The site on this arthropod CYTH domain-containing protein posed a mixed chemical problem. Hydrophobic side chains from a helix and the neighbouring strands lay among acidic and basic ones, so a binder had to cover a greasy patch while accommodating the charges around it. The starting design was an 82-residue minibinder that met this surface with two helices.

Target sequence: MRNIEIKAKVRQLAKLIERAKALSETTGEVIKQHDTFYSVAKGRLKLRKFESGDAELIYYERPDVEGPKLSSYEKAIIKSEGVQDLHKVLDRALGSTGIVKKVRYLFMVGQTRVHIDSVENLGDFMELEVVLKPEQTPEDGEKIALELMEDLGVEKEDLMSGAYTDLLRQKEIH

Starting binder: DRLELRFALLFFQLDVFEYYFGELKENGVSDSDLEEFRDYFEDMAEEYLEAFMDDDDYEDNFYDYEEDFEEKFTAIYERFLQ

The predicted pose of the binder on its target:
Amino acid sequence: MRNIEIKAKVRQLAKLIERAKALSETTGEVIKQHDTFYSVAKGRLKLRKFESGDAELIYYERPDVEGPKLSSYEKAIIKSEGVQDLHKVLDRALGSTGIVKKVRYLFMVGQTRVHIDSVENLGDFMELEVVLKPEQTPEDGEKIALELMEDLGVEKEDLMSGAYTDLLRQKEIH
Amino acid sequence: DRLELRFALLFFQLDVFEYYFGELKENGVSDSDLEEFRDYFEDMAEEYLEAFMDDDDYEDNFYDYEEDFEEKFTAIYERFLQ
Repeated sequence: MRNIEIKAKVRQLAKLIERAKALSETTGEVIKQHDTFYSVAKGRLKLRKFESGDAELIYYERPDVEGPKLSSYEKAIIKSEGVQDLHKVLDRALGSTGIVKKVRYLFMVGQTRVHIDSVENLGDFMELEVVLKPEQTPEDGEKIALELMEDLGVEKEDLMSGAYTDLLRQKEIH
Repeated sequence: DRLELRFALLFFQLDVFEYYFGELKENGVSDSDLEEFRDYFEDMAEEYLEAFMDDDDYEDNFYDYEEDFEEKFTAIYERFLQ
């Protein structure tokens, strides 16, 4: 599956959410996420805890080189009673490299997922993910993304360049 | 927690806005005035969110933020209703 992604820092949270809600066919979903990252030689590994106490152990790869930016994910569901022990095993075996706590809102606008994240101690962020249909080109997806940016009031100066994930990880060390 | 309550405040603010926006449309307010009303909402809501985030007593004061926003924004709505 091919996605066109745009990521930005959010300076006007009320404006963004008001507009995203007005454009969305859904009310959106609120998800609290507590992500612990571990040191691994290949890819990235995190344990994502939810408010229920349940967790997901997620391995993913994101290429740093040119070409389509696809994330491949492998995920294991962890029931709440085992989460603390799993963390202790991973922390001792690998070492923890950071924690990200956030509250995420998701709005669906046509074929685009609009993520609005309030990240503890980092600020507010947003991400658009345009899911390309088989017949669409990357240029078609870019047009969709740029039009939605304008409708949401996302300014070009707030777009994040380079490796968004690496910048976020760098701040997680604090 | 603070971030959750900030979202709760924002969604309360949105409920108030959407109700009044609908009322203005039903009363035939021009499109340009509706857009000005929306702009007032966006600016005012953000100011309240920022004040809430700076308040060390945010949890105890949460409902005061909702009530004060509604009171002040209702006054804005009434100006546009005329």

Every structure and every effect on binding described here came from computation, not experiment. Each mutant was built on the best design so far, the incumbent, and compared with it. All mutations were in the binder.

## Mutant 1: positions 3 and 14

Leu3 to Asn and Leu14 to Ile changed the first helix, where Leu3 had rested against target Ser118 and Glu120, and Leu14 against target Glu18. The predicted verdict was a gain, and this mutant became the incumbent. Asn3 hydrogen-bonded to target Ser118, while Ile14 reached target Ile17, Glu18 and Lys21. An amide may have suited the polar edge, and a branched side chain the helical surface, but their contributions were not separated.

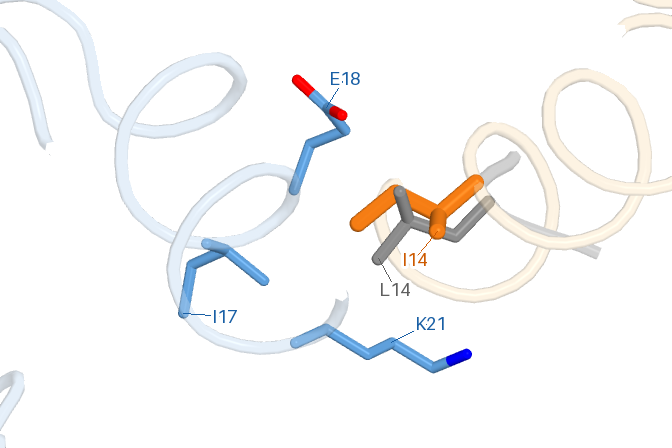
Leu14 to Ile beside target Ile17, Glu18 and Lys21, with the old side chain gray, the new one orange and target residues blue. Throughout, dashed lines are the polar contacts of just the one model drawn; a bond that most other predictions lack is treated as absent in the text.

## Mutant 2: positions 6 and 12

Arg6 to Lys was paired with Phe12 to Tyr. Arg6 had touched target Leu13, hydrogen-bonded to Ser118 and formed a salt bridge with Asp124; Phe12 had no lasting target contact. In summary, the pair was a predicted setback. Lys6 kept all three interactions and Tyr12 added none, but Asn3 lost its hydrogen bond. The contacts gave no clear explanation.

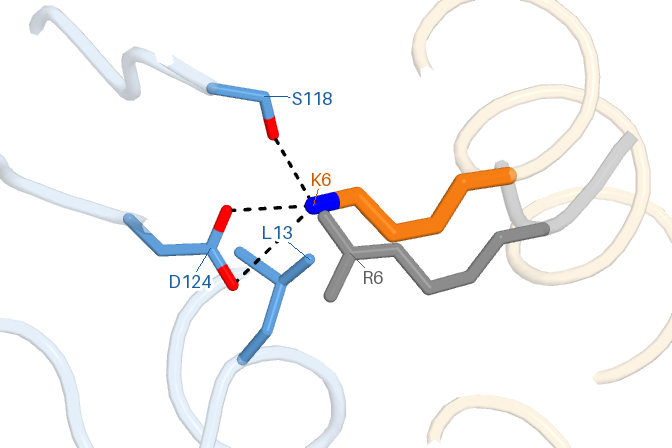
Arg6 to Lys beside target Leu13, Ser118 and Asp124.

## Mutant 3: positions 6 and 17

Arg6 to Lys returned with Phe17 to Tyr, altering a ring that lay against target Glu18. This mutant's predicted affinity fell below the incumbent's. Both new residues kept their predecessors' partners, yet Asn3 again lost its hydrogen bond and binder Phe7 lost touch with target Leu13. Small changes in seating may have mattered.

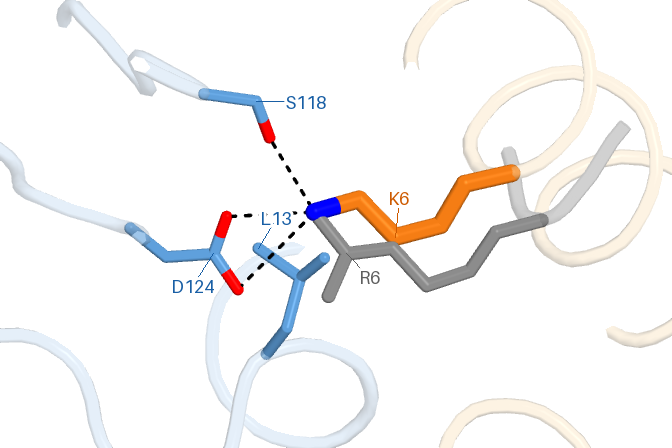
Arg6 to Lys with target Leu13, Ser118 and Asp124 drawn.

## Mutant 4: positions 6 and 17

Arg6 to Tyr and Phe17 to His replaced the partner of target Asp124 and the ring beside target Glu18. The computed verdict was a large loss. No reliable binding pose emerged. Tyrosine could not supply a salt bridge, a plausible cause, although the more polar histidine may also have contributed.

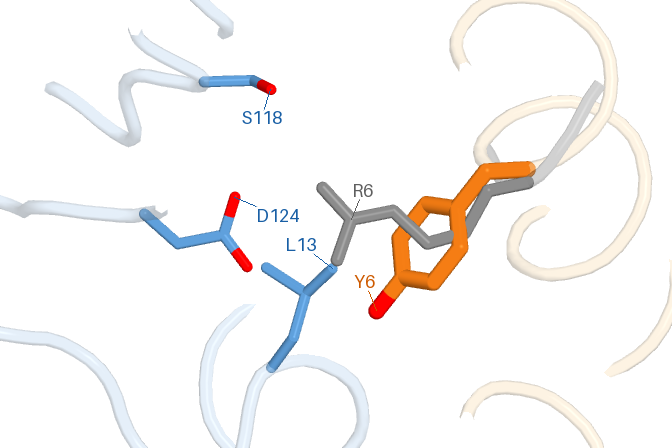
Arg6 to Tyr, overlaid on the earlier pose, near target Leu13, Ser118 and Asp124.

## Mutant 5: positions 6 and 11

Arg6 to Lys was combined with Phe11 to Ala, removing a ring that covered target Ile17, Lys21 and Tyr105. Overall, the modelled change was neutral. Lys6 held the same partners, Ala11 only grazed target Tyr105, and binder Asp1 gained a salt bridge with target Lys32. The ring seemed dispensable, and its removal may even have offset a cost from lysine.

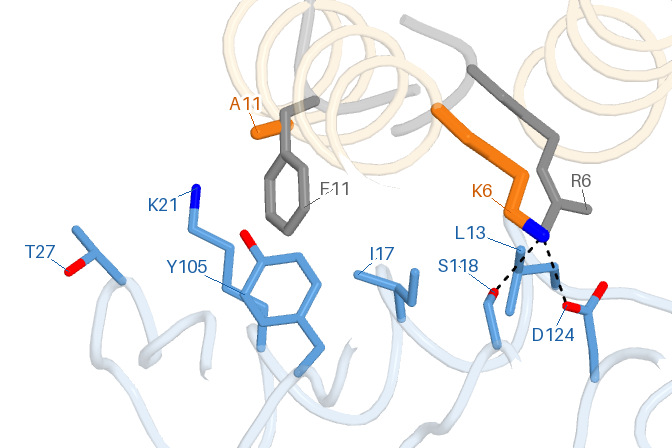
Arg6 to Lys and Phe11 to Ala among target Leu13, Ile17, Lys21, Tyr105, Ser118 and Asp124.

## Mutant 6: positions 38 and 42

Arg38 to Val and Glu42 to Lys changed the second helix. Arg38 had formed a salt bridge with target Glu18; Glu42 had formed one with target Arg19 while touching Lys15 and lying near Glu18. Predicted affinity sank far below the incumbent's. The complex could not be modelled with confidence, perhaps because both bridges were removed and a positive charge was placed near two basic target residues.

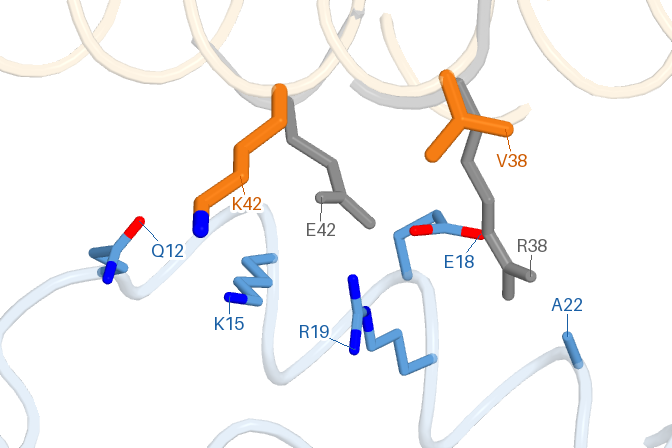
Arg38 to Val and Glu42 to Lys, overlaid on the earlier pose, near target Lys15, Glu18 and Arg19.

## Mutant 7: positions 7 and 15

Phe7 to Val came with Asp15 to Gln. Phe7 had nestled among target Leu13, Ile17, Tyr105 and Ser118, whereas Asp15 had only brushed target Lys21. The prediction was a heavy loss. No dependable pose was found. Valine was probably too short to fill the ring's place, though the second mutation could not be cleared.

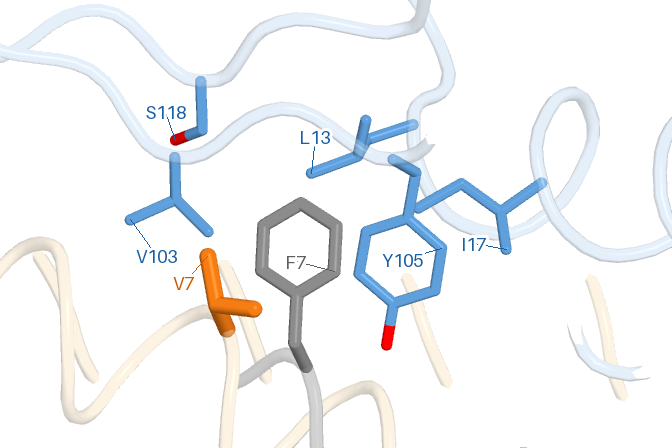
Phe7 to Val among target Leu13, Ile17, Val103, Tyr105 and Ser118.

## Mutant 8: positions 41 and 46

Phe41 to Tyr accompanied Glu46 to Pro. Phe41 had leaned on target Glu18, and Glu46 had touched target Gln12 and hydrogen-bonded to the backbone of Leu13 and Ala14. Together they made a major predicted setback. The binder shifted, and neither new residue held a target contact. Proline could not reproduce those hydrogen bonds and may have distorted the helix.

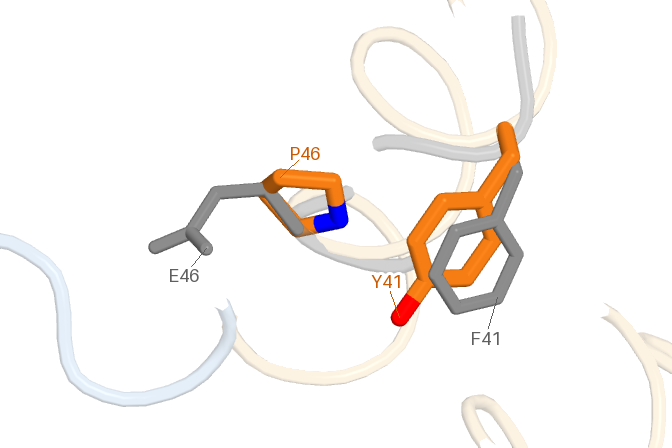
Phe41 to Tyr and Glu46 to Pro, with the old binder overlaid on the new pose and no target residue close enough to draw.

## Mutant 9: positions 14 and 42

Ile14 to Val shortened the side chain against target Ile17, Glu18 and Lys21, while Glu42 to Tyr replaced the partner of target Arg19. Modelled affinity dropped below the incumbent's. Val14 made only glancing contact. Tyr42 gave up the salt bridge but lay against target Lys15 and Glu18, hydrogen-bonding to the latter. Thinner packing at position 14 was a plausible cost.

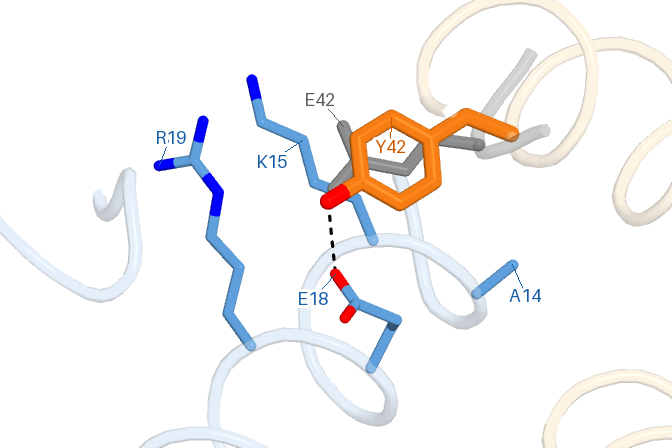
Glu42 to Tyr beside target Ala14, Lys15, Glu18 and Arg19.

## Mutant 10: positions 6 and 14

Arg6 to Leu and Ile14 to Asn altered the bridge to target Asp124 and the packing around target Ile17. The computed verdict was a severe loss. The binder had no convincing placement. Removing a paired charge and putting an amide against a hydrophobic surface could each have been responsible.

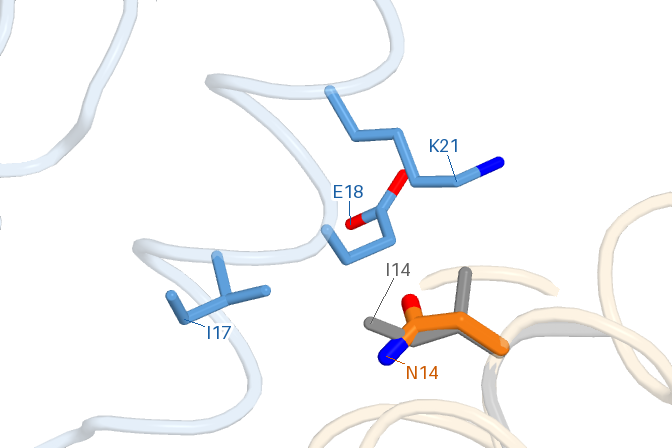
Ile14 to Asn, overlaid on the earlier pose, near target Ile17, Glu18 and Lys21.

## Mutant 11: positions 7 and 38

Phe7 to Thr and Arg38 to Asn replaced the ring between target Ile17 and Tyr105 and the salt bridge to target Glu18. The pair amounted to a large predicted setback. Again the pose was unresolved. Short polar side chains presumably could neither cover the hydrophobic patch nor replace the charge pairing.

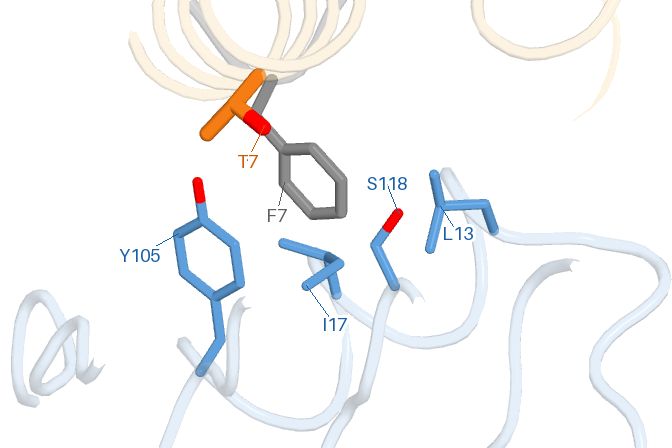
Phe7 to Thr, overlaid on the earlier pose, near target Leu13, Ile17, Tyr105 and Ser118.

## Mutant 12: positions 4 and 42

Glu4 to Gly and Glu42 to Leu removed the acids that bridged to target Lys32 and Arg19, respectively. Expected affinity fell well below the incumbent's. The binder moved, Gly4 had no lasting contact, and Leu42 touched target Lys15 and Glu18 without a hydrogen bond. Two polar interactions went unreplaced, and glycine may have loosened the first helix.

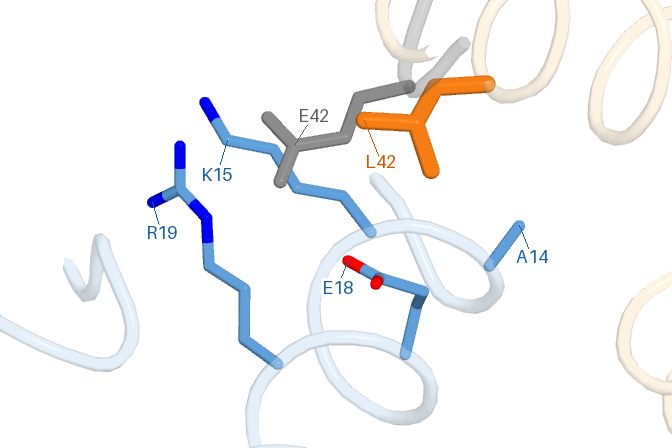
Glu42 to Leu beside target Ala14, Lys15, Glu18 and Arg19.

## Mutant 13: positions 11 and 42

Phe11 to Ala and Glu42 to Tyr were brought together, changing the ring over target Ile17, Lys21 and Tyr105 and the acid between target Glu18 and Arg19. The predicted verdict was a gain, making this the new incumbent. Ala11 scarcely reached the target, while Tyr42 covered target Ala14, Lys15 and Glu18 and hydrogen-bonded to Glu18. Binder Asp1 also bridged to target Lys32. Tyrosine plausibly traded repulsion for packing and a hydrogen bond, this time with Ile14 intact, but neither mutation was tested alone.

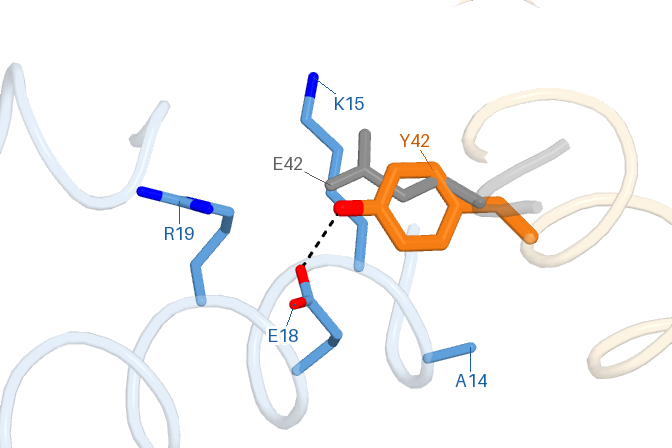
Glu42 to Tyr with target Ala14, Lys15, Glu18 and Arg19 drawn.

## Mutant 14: positions 1 and 18

Asp1 to Ala and binder Glu18 to Gln neutralized the partners of target Lys32 and Lys21, respectively. On balance, the model showed a setback. Ala1 had no stable contact, and Gln18 hydrogen-bonded to target Glu18 instead. That bond apparently did not repay the loss of two salt bridges.

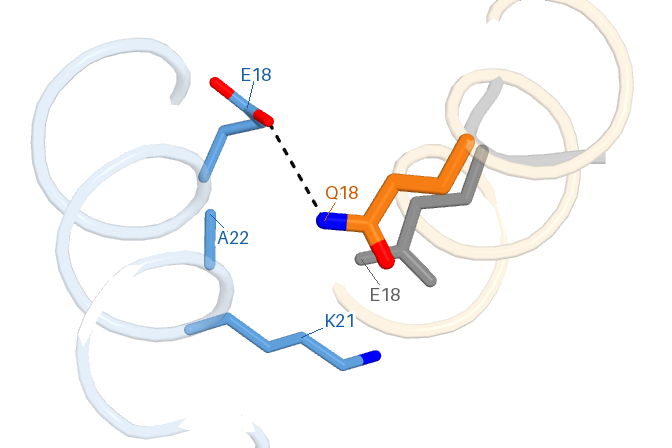
Binder Glu18 to Gln beside target Glu18, Lys21 and Ala22.

## Mutant 15: positions 1 and 7

Asp1 to Glu lengthened the partner of target Lys32, and Phe7 to Ala removed the ring touching target Leu13, Ile17, Val103, Tyr105 and Ser118. Predicted affinity slipped below the incumbent's. Glu1 lost the bridge and approached the like-charged target Glu120, while Ala7 retained only Tyr105. Reduced hydrophobic cover was a likely cause, possibly compounded by repulsion.

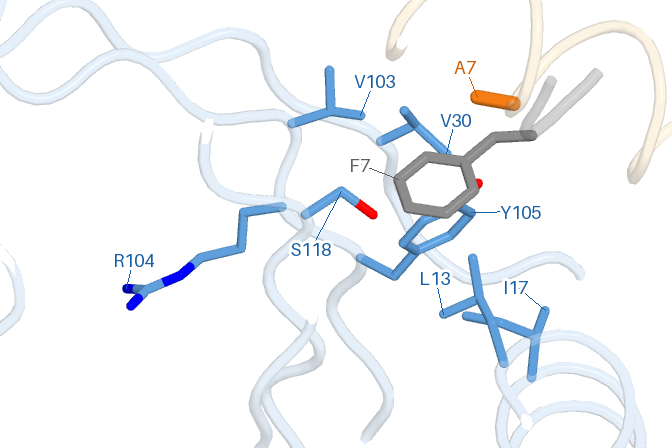
Phe7 to Ala among target Leu13, Ile17, Val103, Tyr105 and Ser118.

## Mutant 16: positions 1 and 46

Asp1 to Ser and Glu46 to Asp altered the bridge to target Lys32 and the hydrogen bonds to the backbone of target Leu13 and Ala14. The computed verdict was neutral, so the incumbent stayed. Ser1 merely brushed target Val103, and Asp46 kept the bond to Ala14. This suggested that the terminal bridge was optional and a shorter acid could serve at position 46.

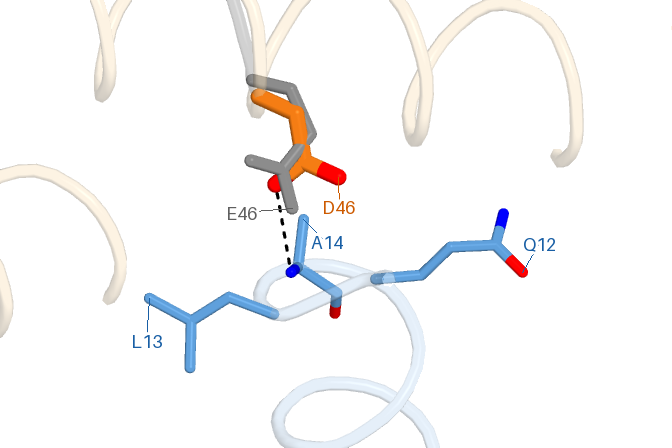
Glu46 to Asp beside target Gln12, Leu13 and Ala14.

## Mutant 17: positions 45 and 49

Ala45 to Lys and Leu49 to Ile changed residues that lightly touched target Ala14 and Leu13, respectively. The result was a large predicted setback. Lys45 pressed against Ala14, Ile49 had no lasting contact, and binder Glu18 exchanged its bridge to target Lys21 for proximity to target Glu18. The bulky lysine may have crowded a close approach between the helices.

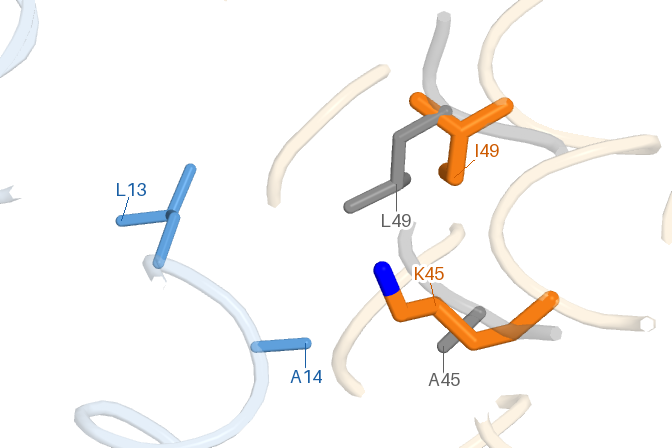
Ala45 to Lys and Leu49 to Ile beside target Leu13 and Ala14.

## The final design

Mutant 13 was the best overall, carrying Leu3 to Asn, Phe11 to Ala, Leu14 to Ile and Glu42 to Tyr. It had a confidently modelled interface and was predicted to bind far better than the starting design.

Final binder: DRNELRFALLAFQIDVFEYYFGELKENGVSDSDLEEFRDYFYDMAEEYLEAFMDDDDYEDNFYDYEEDFEEKFTAIYERFLQ

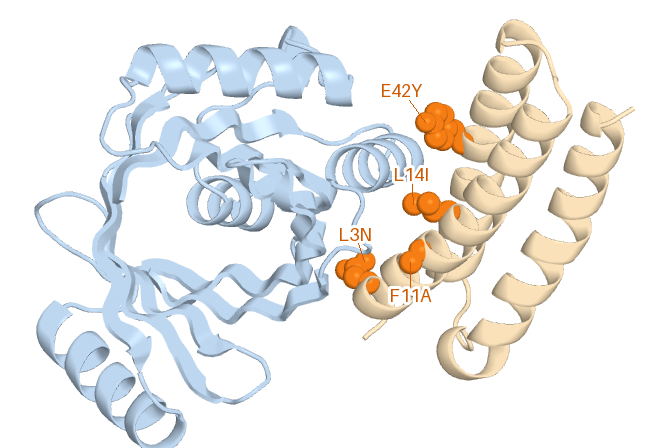
The whole final complex, with the target pale blue, the binder pale orange and side chains that differ from the start as orange spheres.

## What the target wanted

Because mutations came in pairs, these preferences were inferences. The predictions favored hydrophobic cover of target Leu13, Ile17 and Tyr105, centred on a large ring at binder position 7. The unmutated Leu10 and a full-sized Ile14 lay alongside it, while position 11 could be small.

Around that patch, they favored matched charges: binder Arg6 with target Asp124, binder Arg38 with target Glu18, and binder Glu18 with target Lys21. Lysine at position 6 kept the contacts but never featured in a gain. The best design also had Asn3 bonding to target Ser118, Tyr42 bonding to target Glu18, and an acid at position 46, where Glu or Asp could meet the target backbone.

The predictions argued against shrinking binder position 7 or 14, removing the charge at 6, 18 or 38, placing lysine at 42 or 45, and putting glycine or proline into the contacting helices.